The target, a DUF2442 domain-containing protein from a Flavobacteriales bacterium, possibly a single domain of it: MSTRKPIIQDPVNALIREHGVRITAVHAIKDANLLLVMLNSGRLEFPLDSFQRLAKATAAQLSRYELLPDGAGVEWPELDEHLSLRGFLLSTMSRMLTRPTRTVSRRSKRAVA

The starting antibody Fv: VH: EVQLVESGGGLIQPGGSLRLSCAASGFTFSSYRMSWVRQAPGKGLEWVSVIRSKGDTDYADSVKGRFTISRDNSKNTLYLQMSSLRAEDTAVYYCAREHYLMLAYWGQGTMVTVSS VL: DIQMTQSPFTLSASVGDRVTITCRASQSISNDVNWYQQKPGKAPKLLIYAAFYLQSGVPSRFSGSESGTDFTLTISSLQPEDFATYYCQQDYQLPYTFGQGTKVEIK

A model of the two together, with the target as the first chain:
């Protein structure tokens, strides 16, 4: 067995690559305060109001999203909101291990925001 | 098909002003973040400015206070108003549409030369 | 500002060679790195996004990887059309910043 130190890598990204995990669709259900993130391997559920830009949007605006080609993320261009698969998975794992956390938007538009 | 066509480049003296335009087609222009990126001759790429779908903007420190990015959604056109131009502003200026923050679609660029 | 330090600046290679280009971020930036190819007189073309995903239409000989703040673009078997300049770029925060570029030249 090799005795070399392993190369440091992002364990979430490694799991995504190893298992081919991707987002296949999202469904925002305003009346239920629910964002469903569909994966090729299952689904994730989040409170819709944990995403400030989505919570303020109309149902029509929420239906106008785009997936990255490999399902690595989802964009609502009209809402300037960009959420990553890695971020969804990390938030889910944090909730299961500790306490509920909000998925942070991949981009604050300014360095401090 | 997303198309971006820049225009308005040329030769200008230091201290002068120039407005670049980017004509956009093939997508819902008003919904997307748009950026300007420049490249000095023989040099690398430098991000210049972004305007978001809601109209808010950000600038690189090197151009802040001298350049103004704007958009006219009724004309599907992005603008860069440049003033107090300096020799170091000499570059090809690219218009880019962002997709998930990536600079995924680029125009062919317009050359701005700032020289005495 | 996040500095992206790219190496090498110039690389000479033959068709069929394995080519590796490295980019280091001055801070942790997750996997928020894109790679671009630029040929003379042309606009940059997006190859890789989020460190390791191939943009649509990009040949499978291109790949990306990450380890901490180090990011790598690999061309497994260089083709004649791959002689170009390559840039890494972070989109983790504004201002977006690019590496200095790596020119891949024919040996």
């Amino acid at each position: 067995m090799s005795t070399r130190k392993p190369i440091i890598q992002d364990p979430v990204n490694a799991l995504i690559r190893e298992h081919g995990v991707r987002i296949t669709a999202v469904h925002a259900i305003k009346d239920a305060n629910l964002l469903l993130v569909m994966l090729n391997s299952g689904r994730l559920e989040f409170p819709l109001d944990s995403f400030q830009r989505l919570a303020k949007a109309t149902a029509a605006q929420l239906s106008r999203y785009e997936l990255l080609p490999d399902g690595a993320g989802v964009e609502w261009p009209e809402l300037d909101e960009h959420l990553s698969l890695r971020g969804f998975l990390l938030s889910t794992m944090s909730r299961m291990l500790t306490r509920p956390t909000r998925t942070v938007s991949r981009r604050s538009k300014r360095a401090v925001a | 098909e997303v198309q971006l066509v820049e225009s308005g480049g040329g030769l200008i003296q230091p201290g002068g002003s120039l407005r670049l335009s980017c004509a956009a087609s093939g997508f819902t222009f008003s919904s997307y973040r748009m950026s300007w990126v420049r490249q000095a001759p023989g040099k690398g790429l430098e991000w210049v400015s972004v305007i978001r779908s809601k109209g808010d903007t950000d600038y690189a420190d090197s151009v802040k206070g001298r350049f103004t990015i704007s958009r006219d959604n009724s004309k599907n056109t992005l603008y860069l108003q440049m003033s107090s131009l300096r020799a170091e502003d000499t570059a090809v200026y690219y218009c880019a549409r962002e997709h998930y923050l990536m600079l995924a679609y680029w125009g062919q660029g317009t050359m701005v030369t700032v020289s005495s | 500002d996040i500095q992206m330090t790219q190496s090498p600046f110039t690389l000479s290679a033959s068709v069929g060679d394995r080519v590796t280009i490295t980019c280091r971020a001055s801070q942790s930036i997750s996997n928020d790195v894109n790679w671009y190819q630029q040929k003379p007189g042309k606009a940059p073309k997006l190859l890789i996004y989020a460190a390791f995903y191939l943009q649509s239409g990009v040949p499978s000989r291109f790949s990306g990887s990450e380890s901490g703040t180090d990011f790598t673009l690999t061309i497994s078997s260089l083709q004649p059309e791959d002689f170009a300049t390559y840039y890494c770029q972070q989109d983790y925060q504004l201002p977006y910043t690019f590496g200095q570029g790596t020119k891949v030249e024919i040996k």

HC and LC mark the binder's heavy and light chains, each numbered sequentially, and unmarked residues belong to the target. All structures and binding changes here are computed predictions, not observations.

The site spans helices, strands and loops. Initially, the HC faces the acidic E66, E75 and D80, along with L68 and H82, while the LC reaches N13, R17, D70 and A72. Each step edits the reference, meaning the best design so far, and is compared with it.

## Step 1: LC 31 and 52

What happens with LC N31R and F52L?

The variant is predicted to bind far worse. LC N31, in CDR-L1, grazes N13 and R86, while LC F52, in CDR-L2, rests against N13 and R17. The variant cannot be placed reliably, so its contacts are unknown. Adding positive charge near target arginines could hurt, as could removing the aromatic face beside R17.

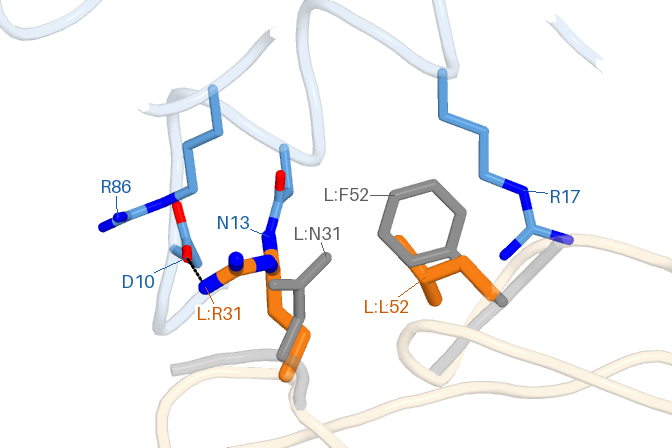
LC N31R and F52L near D10, N13, R17 and R86, with old side chains gray, new ones orange and target residues blue. Here and below, any dashes link polar atoms that lie close in one sampled model; the text follows the consensus of the predictions, so the two can differ.

## Step 2: HC 100 and LC 53

How does HC Y100A fare alongside LC Y53S?

The predicted effect is negative. HC Y100, in CDR-H3, touches L68, G73, V74, H82 and R106 and hydrogen-bonds to the backbone of L83 and S84. Alanine retains L68, H82 and the bond from its own backbone to E75, but lacks the longer reach. In CDR-L2, LC S53 leaves D70 and only brushes A72. The pose shifts, perhaps because both rings go at once.

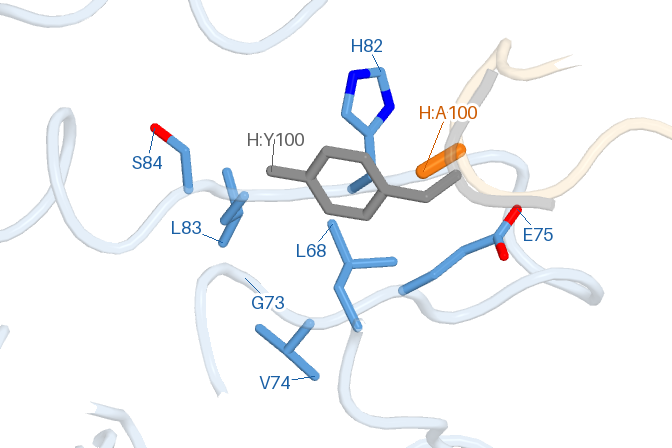
HC Y100A with L68, G73, V74, E75, H82, L83 and S84.

## Step 3: Larger replacements for the tyrosines

What about HC Y100I with LC Y53W?

By the model, this variant is much less likely to bind, and its position is uncertain. Isoleucine branches close to the backbone that bonds to E75, and tryptophan needs more room beside D70 and A72. Either might fit poorly.

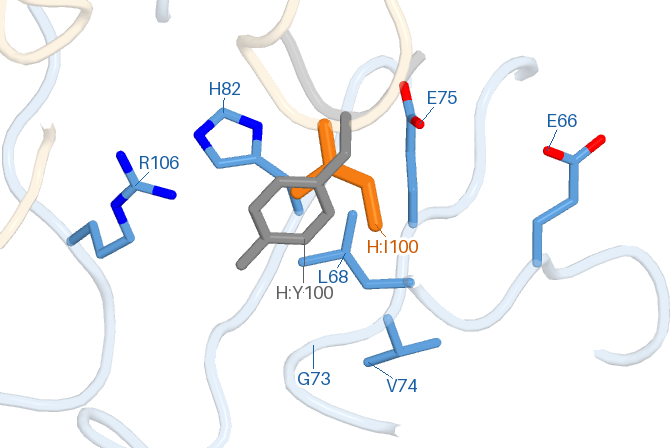
HC Y100I amid E66, L68, G73, V74, E75, H82 and R106.

## Step 4: HC 53, 99 and 100

What follows from HC S53A, H99R and Y100A together?

This design is predicted to bind better and becomes the reference. HC A53, in CDR-H2, gives up serine's hydrogen bonds to the backbone of P77 and E78. In CDR-H3, HC R99 loses histidine's bonds to E66 and E75 but lies along L68 and P69. HC A100 keeps L68, H82 and the backbone bond to E75. Elsewhere, LC N31 gains a hydrogen bond to N13.

Arginine may suit this acidic neighborhood, although no salt bridge appears. HC Y100A also featured in step 2, so its companions evidently matter, and no single edit can take the credit.

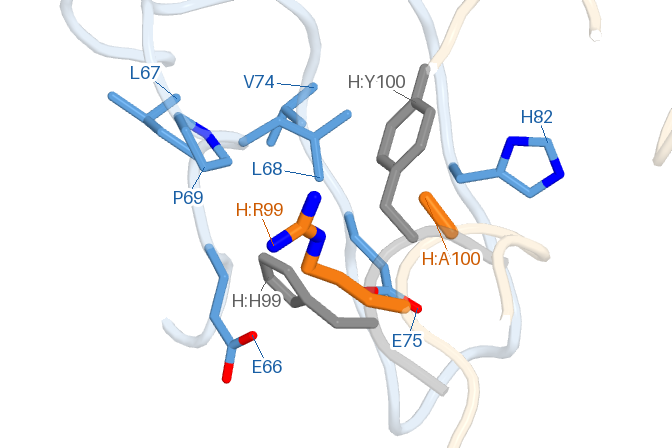
HC Y100A and H99R near E66, L68, P69, E75 and H82.

## Step 5: HC 102 and LC 29

Do HC M102Q and LC I29V make a difference?

They are predicted to strengthen binding, and both join the earlier edits in a new reference. HC 102, in CDR-H3, only skims L68 as either residue, and LC 29, in CDR-L1, has no lasting target contact. Their own contacts do not explain the gain.

The effect may be indirect. In the framework, LC D70 gains a salt bridge to R4 and LC S67 meets I7, though LC R24 also brings its like charge near R4. Meanwhile HC R52 stops packing against D80, and LC Y53 leaves D70.

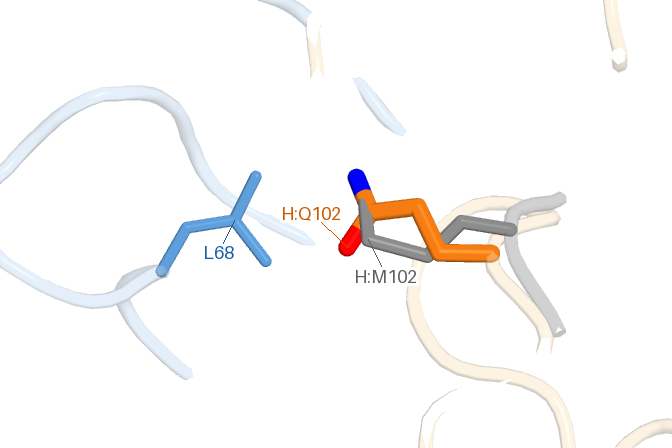
HC M102Q beside L68.

## Step 6: HC 32, LC 30 and LC 54

How does the reference respond to HC Y32S, LC S30Y and LC L54R?

The combination is expected to hurt. HC Y32, in CDR-H1, hydrogen-bonds to E66 and lies against E66 and P77, whereas serine holds neither. The backbone bond between HC S31 and E78 also disappears. LC Y30 and LC R54 remain peripheral, near R86 and D70 respectively, making the lost HC tyrosine the likeliest cause.

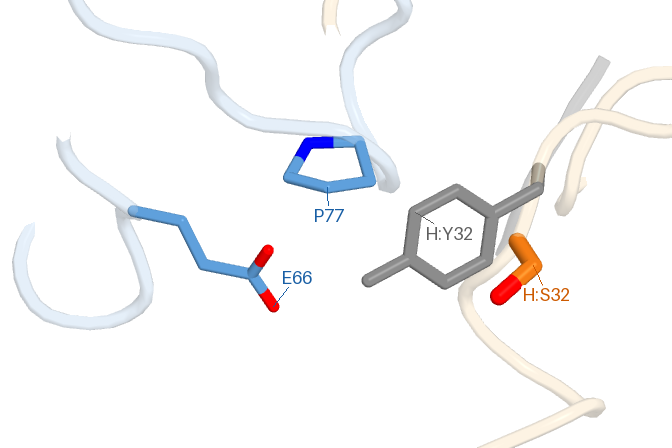
HC Y32S with E66 and P77.

## Step 7: HC 99 and 100

What is the effect of HC R99N with A100G?

Binding is predicted to weaken sharply, and no dependable pose emerges. Asparagine lacks the length and charge of the arginine that reaches P69. Glycine removes the methyl group beside L68 and H82 and may loosen the backbone that bonds to E75.

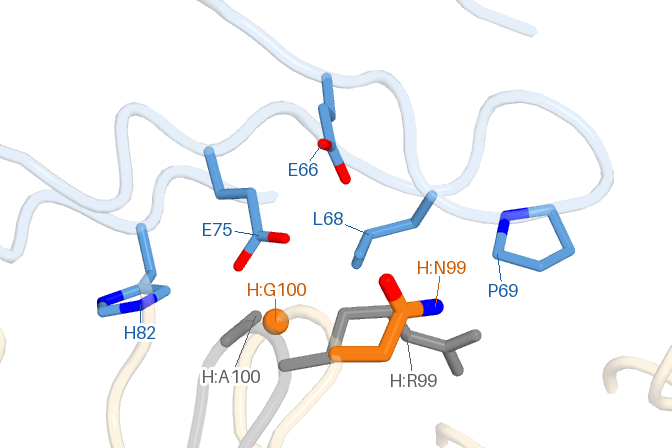
HC A100G and R99N near E66, L68, P69, E75 and H82.

## Step 8: HC 33 and 101

Where do HC R33A and L101I lead?

The result is predicted to bind worse. HC R33, in CDR-H1, forms a salt bridge with D80 that alanine cannot make, and HC D56 now sits close to that same negative charge. HC I101, in CDR-H3, touches H82 just as leucine does. The charge change is a plausible cause, although the salt bridge from LC D70 to R4 is lost too.

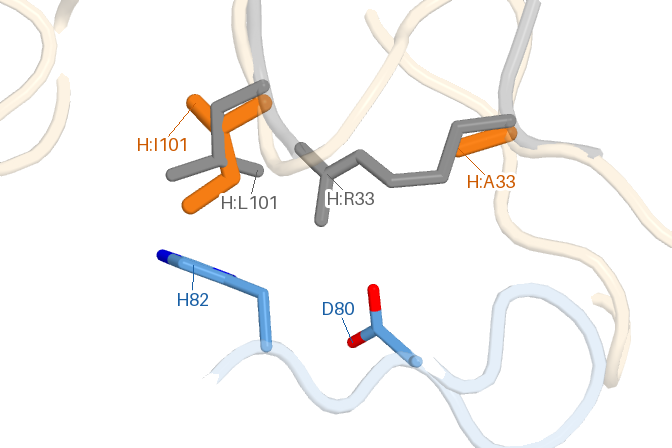
HC L101I and R33A with D80 and H82.

## Step 9: HC 101 and LC 49

And if HC L101I is paired with LC Y49W?

The predicted effect is strongly negative. HC I101 again keeps H82. Framework residue LC Y49 covers L68, P69 and A72 and hydrogen-bonds to the P69 backbone. Tryptophan preserves the packing but loses that bond, and the R4 salt bridge also goes. The tyrosine hydroxyl may therefore matter, but HC L101I is never tested alone and could share the blame.

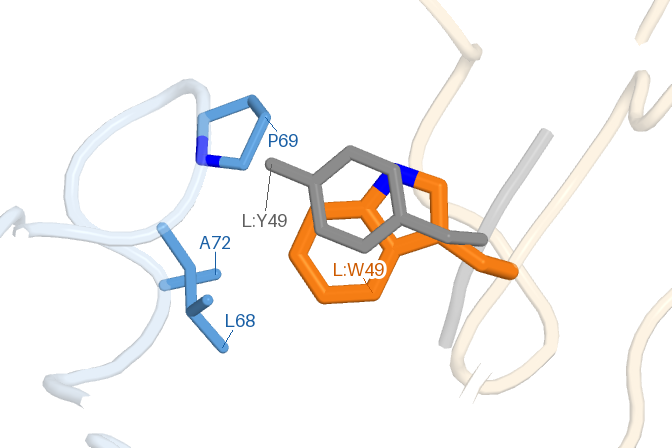
LC Y49W against L68, P69 and A72.

## Step 10: HC 52, HC 99 and LC 53

What comes of HC R52F, HC R99K and LC Y53R?

The model makes binding far less likely and cannot settle on a pose. Phenylalanine cannot reproduce the salt bridge from HC R52, in CDR-H2, to D80. Lysine keeps the charge at HC 99 without arginine's flat tip, and LC R53 replaces the ring beside A72 with a flexible, charged chain. Any of these could contribute.

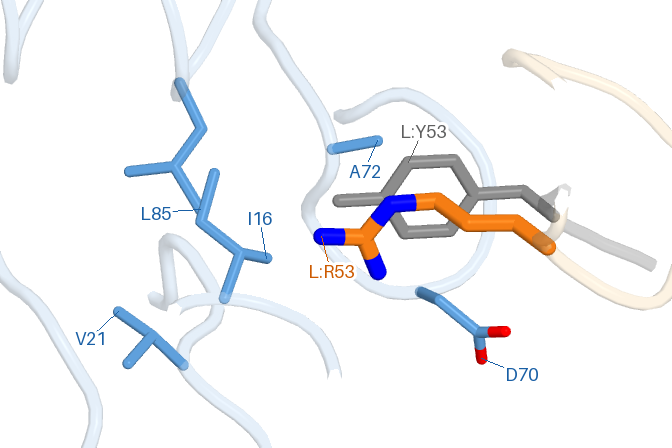
LC Y53R near I16, V21, D70, A72 and L85.

## Step 11: Neutral polar residues in CDR-H3

How do HC R99Q and A100S compare with the reference?

They are predicted to bind much worse. HC Q99 touches L68 instead of P69. HC S100 keeps the backbone bond to E75 and adds a hydrogen bond to H82, but the pose shifts and the LC loses I7 and the R4 salt bridge. The new bond apparently cannot offset that rearrangement.

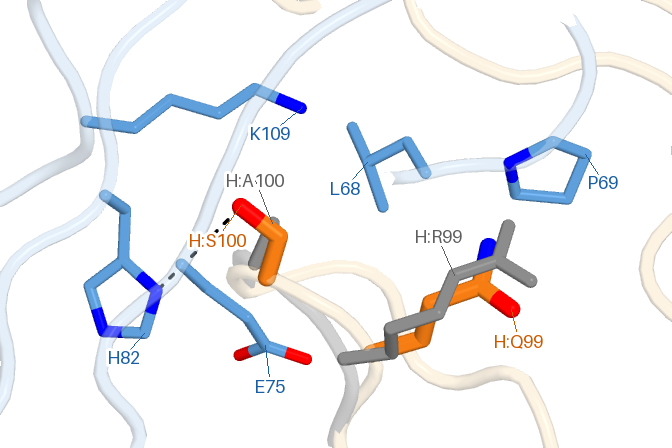
HC A100S and R99Q with L68, P69, E75, H82 and K109.

## Step 12: Hydrophobic residues in CDR-H3

What do HC R99I and Q102F do?

This pair is expected to hurt considerably. HC I99 loses P69 and makes only glancing contact with L68 and E75. HC F102 settles against L68, but LC Y49 loses its hold there, and the HC S31 backbone bond to E78 goes. The new ring may simply displace an existing contact.

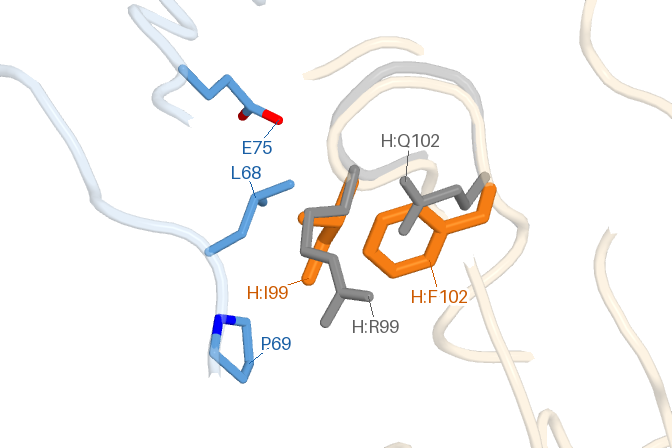
HC R99I and Q102F beside L68, P69 and E75.

## Step 13: Histidine and aspartate in CDR-H3

What happens when HC R99H accompanies A100D?

The predicted effect is a large loss, with no trustworthy placement. The starting design accommodates histidine at HC 99, which casts suspicion on the aspartate. It would put negative charge near E75, and with the arginine gone the loop may repel this acidic surface.

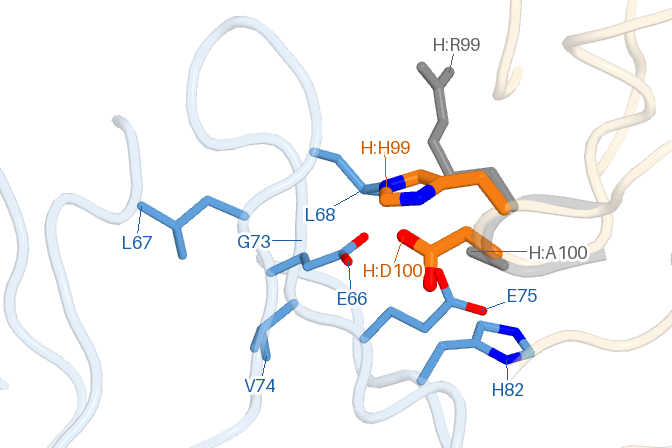
HC A100D and R99H, laid onto the reference pose, near E66, L68, E75 and H82.

## Step 14: HC 31, LC 53 and LC 54

How do HC S31T, LC Y53H and LC L54I fare?

Predicted binding is essentially unchanged, so the reference stays. HC T31, in CDR-H1, touches P77 and E78, but the backbone bond to E78 is absent. LC H53 keeps a ring against A72, and LC I54 remains marginal. The R4 salt bridge disappears too, suggesting that neither it nor the E78 bond is indispensable.

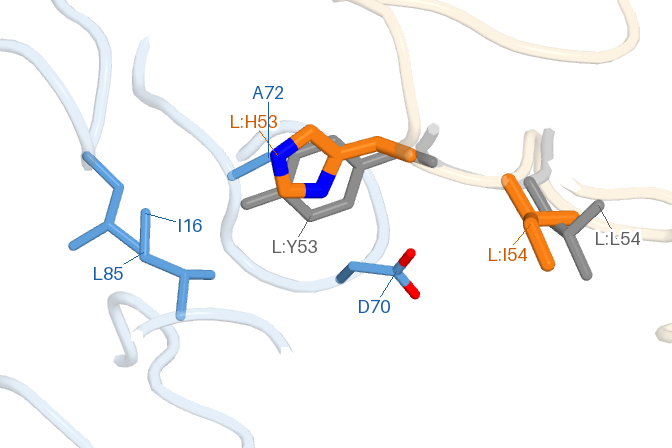
LC Y53H and L54I near I16, D70, A72 and L85.

## Step 15: HC 99 and LC 52

What results from HC R99Y with LC F52H?

The edits are predicted to weaken binding greatly, leaving the pose unresolved. Tyrosine puts a rigid, neutral ring where arginine reaches P69, and histidine offers N13 and R17 a smaller, more polar face than phenylalanine. The two effects cannot be separated.

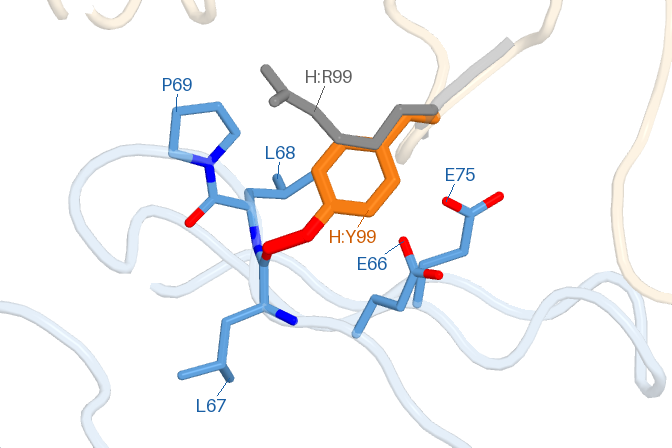
HC R99Y with E66, L67, L68, P69 and E75.

## The design and its target

The best design is the reference from step 5, carrying HC S53A, H99R, Y100A and M102Q plus LC I29V. It is predicted to bind far better than the start, with a confidently modelled interface.

Its sequence: VH: EVQLVESGGGLIQPGGSLRLSCAASGFTFSSYRMSWVRQAPGKGLEWVSVIRAKGDTDYADSVKGRFTISRDNSKNTLYLQMSSLRAEDTAVYYCARERALQLAYWGQGTMVTVSS VL: DIQMTQSPFTLSASVGDRVTITCRASQSVSNDVNWYQQKPGKAPKLLIYAAFYLQSGVPSRFSGSESGTDFTLTISSLQPEDFATYYCQQDYQLPYTFGQGTKVEIK

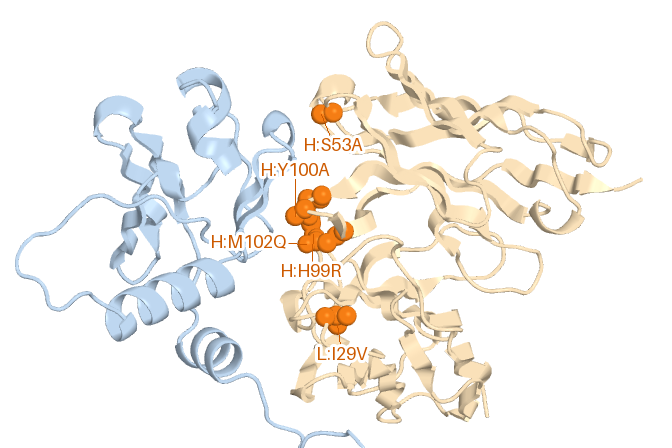
The final complex, with the target pale blue, the binder pale orange and side chains that differ from the start as orange spheres.

The predictions favor a CDR-H3 with arginine at HC 99 against P69, alanine at HC 100 beside L68 and H82 with its backbone bonded to E75, and leucine at HC 101 on H82. Around it, they favor arginines at HC 33 and 52 for D80, tyrosine at HC 32 for E66 and P77, tyrosine at LC 49 for the L68 to A72 loop, and phenylalanine at LC 52 for N13 and R17. A modest ring, tyrosine or histidine, appears to suit LC 53.

They argue against replacing HC R99, putting negative charge near E75, removing the partners of D80, or trading existing hydrogen bonds for bulk. Because every step combines edits, these preferences remain inferences about residues working together.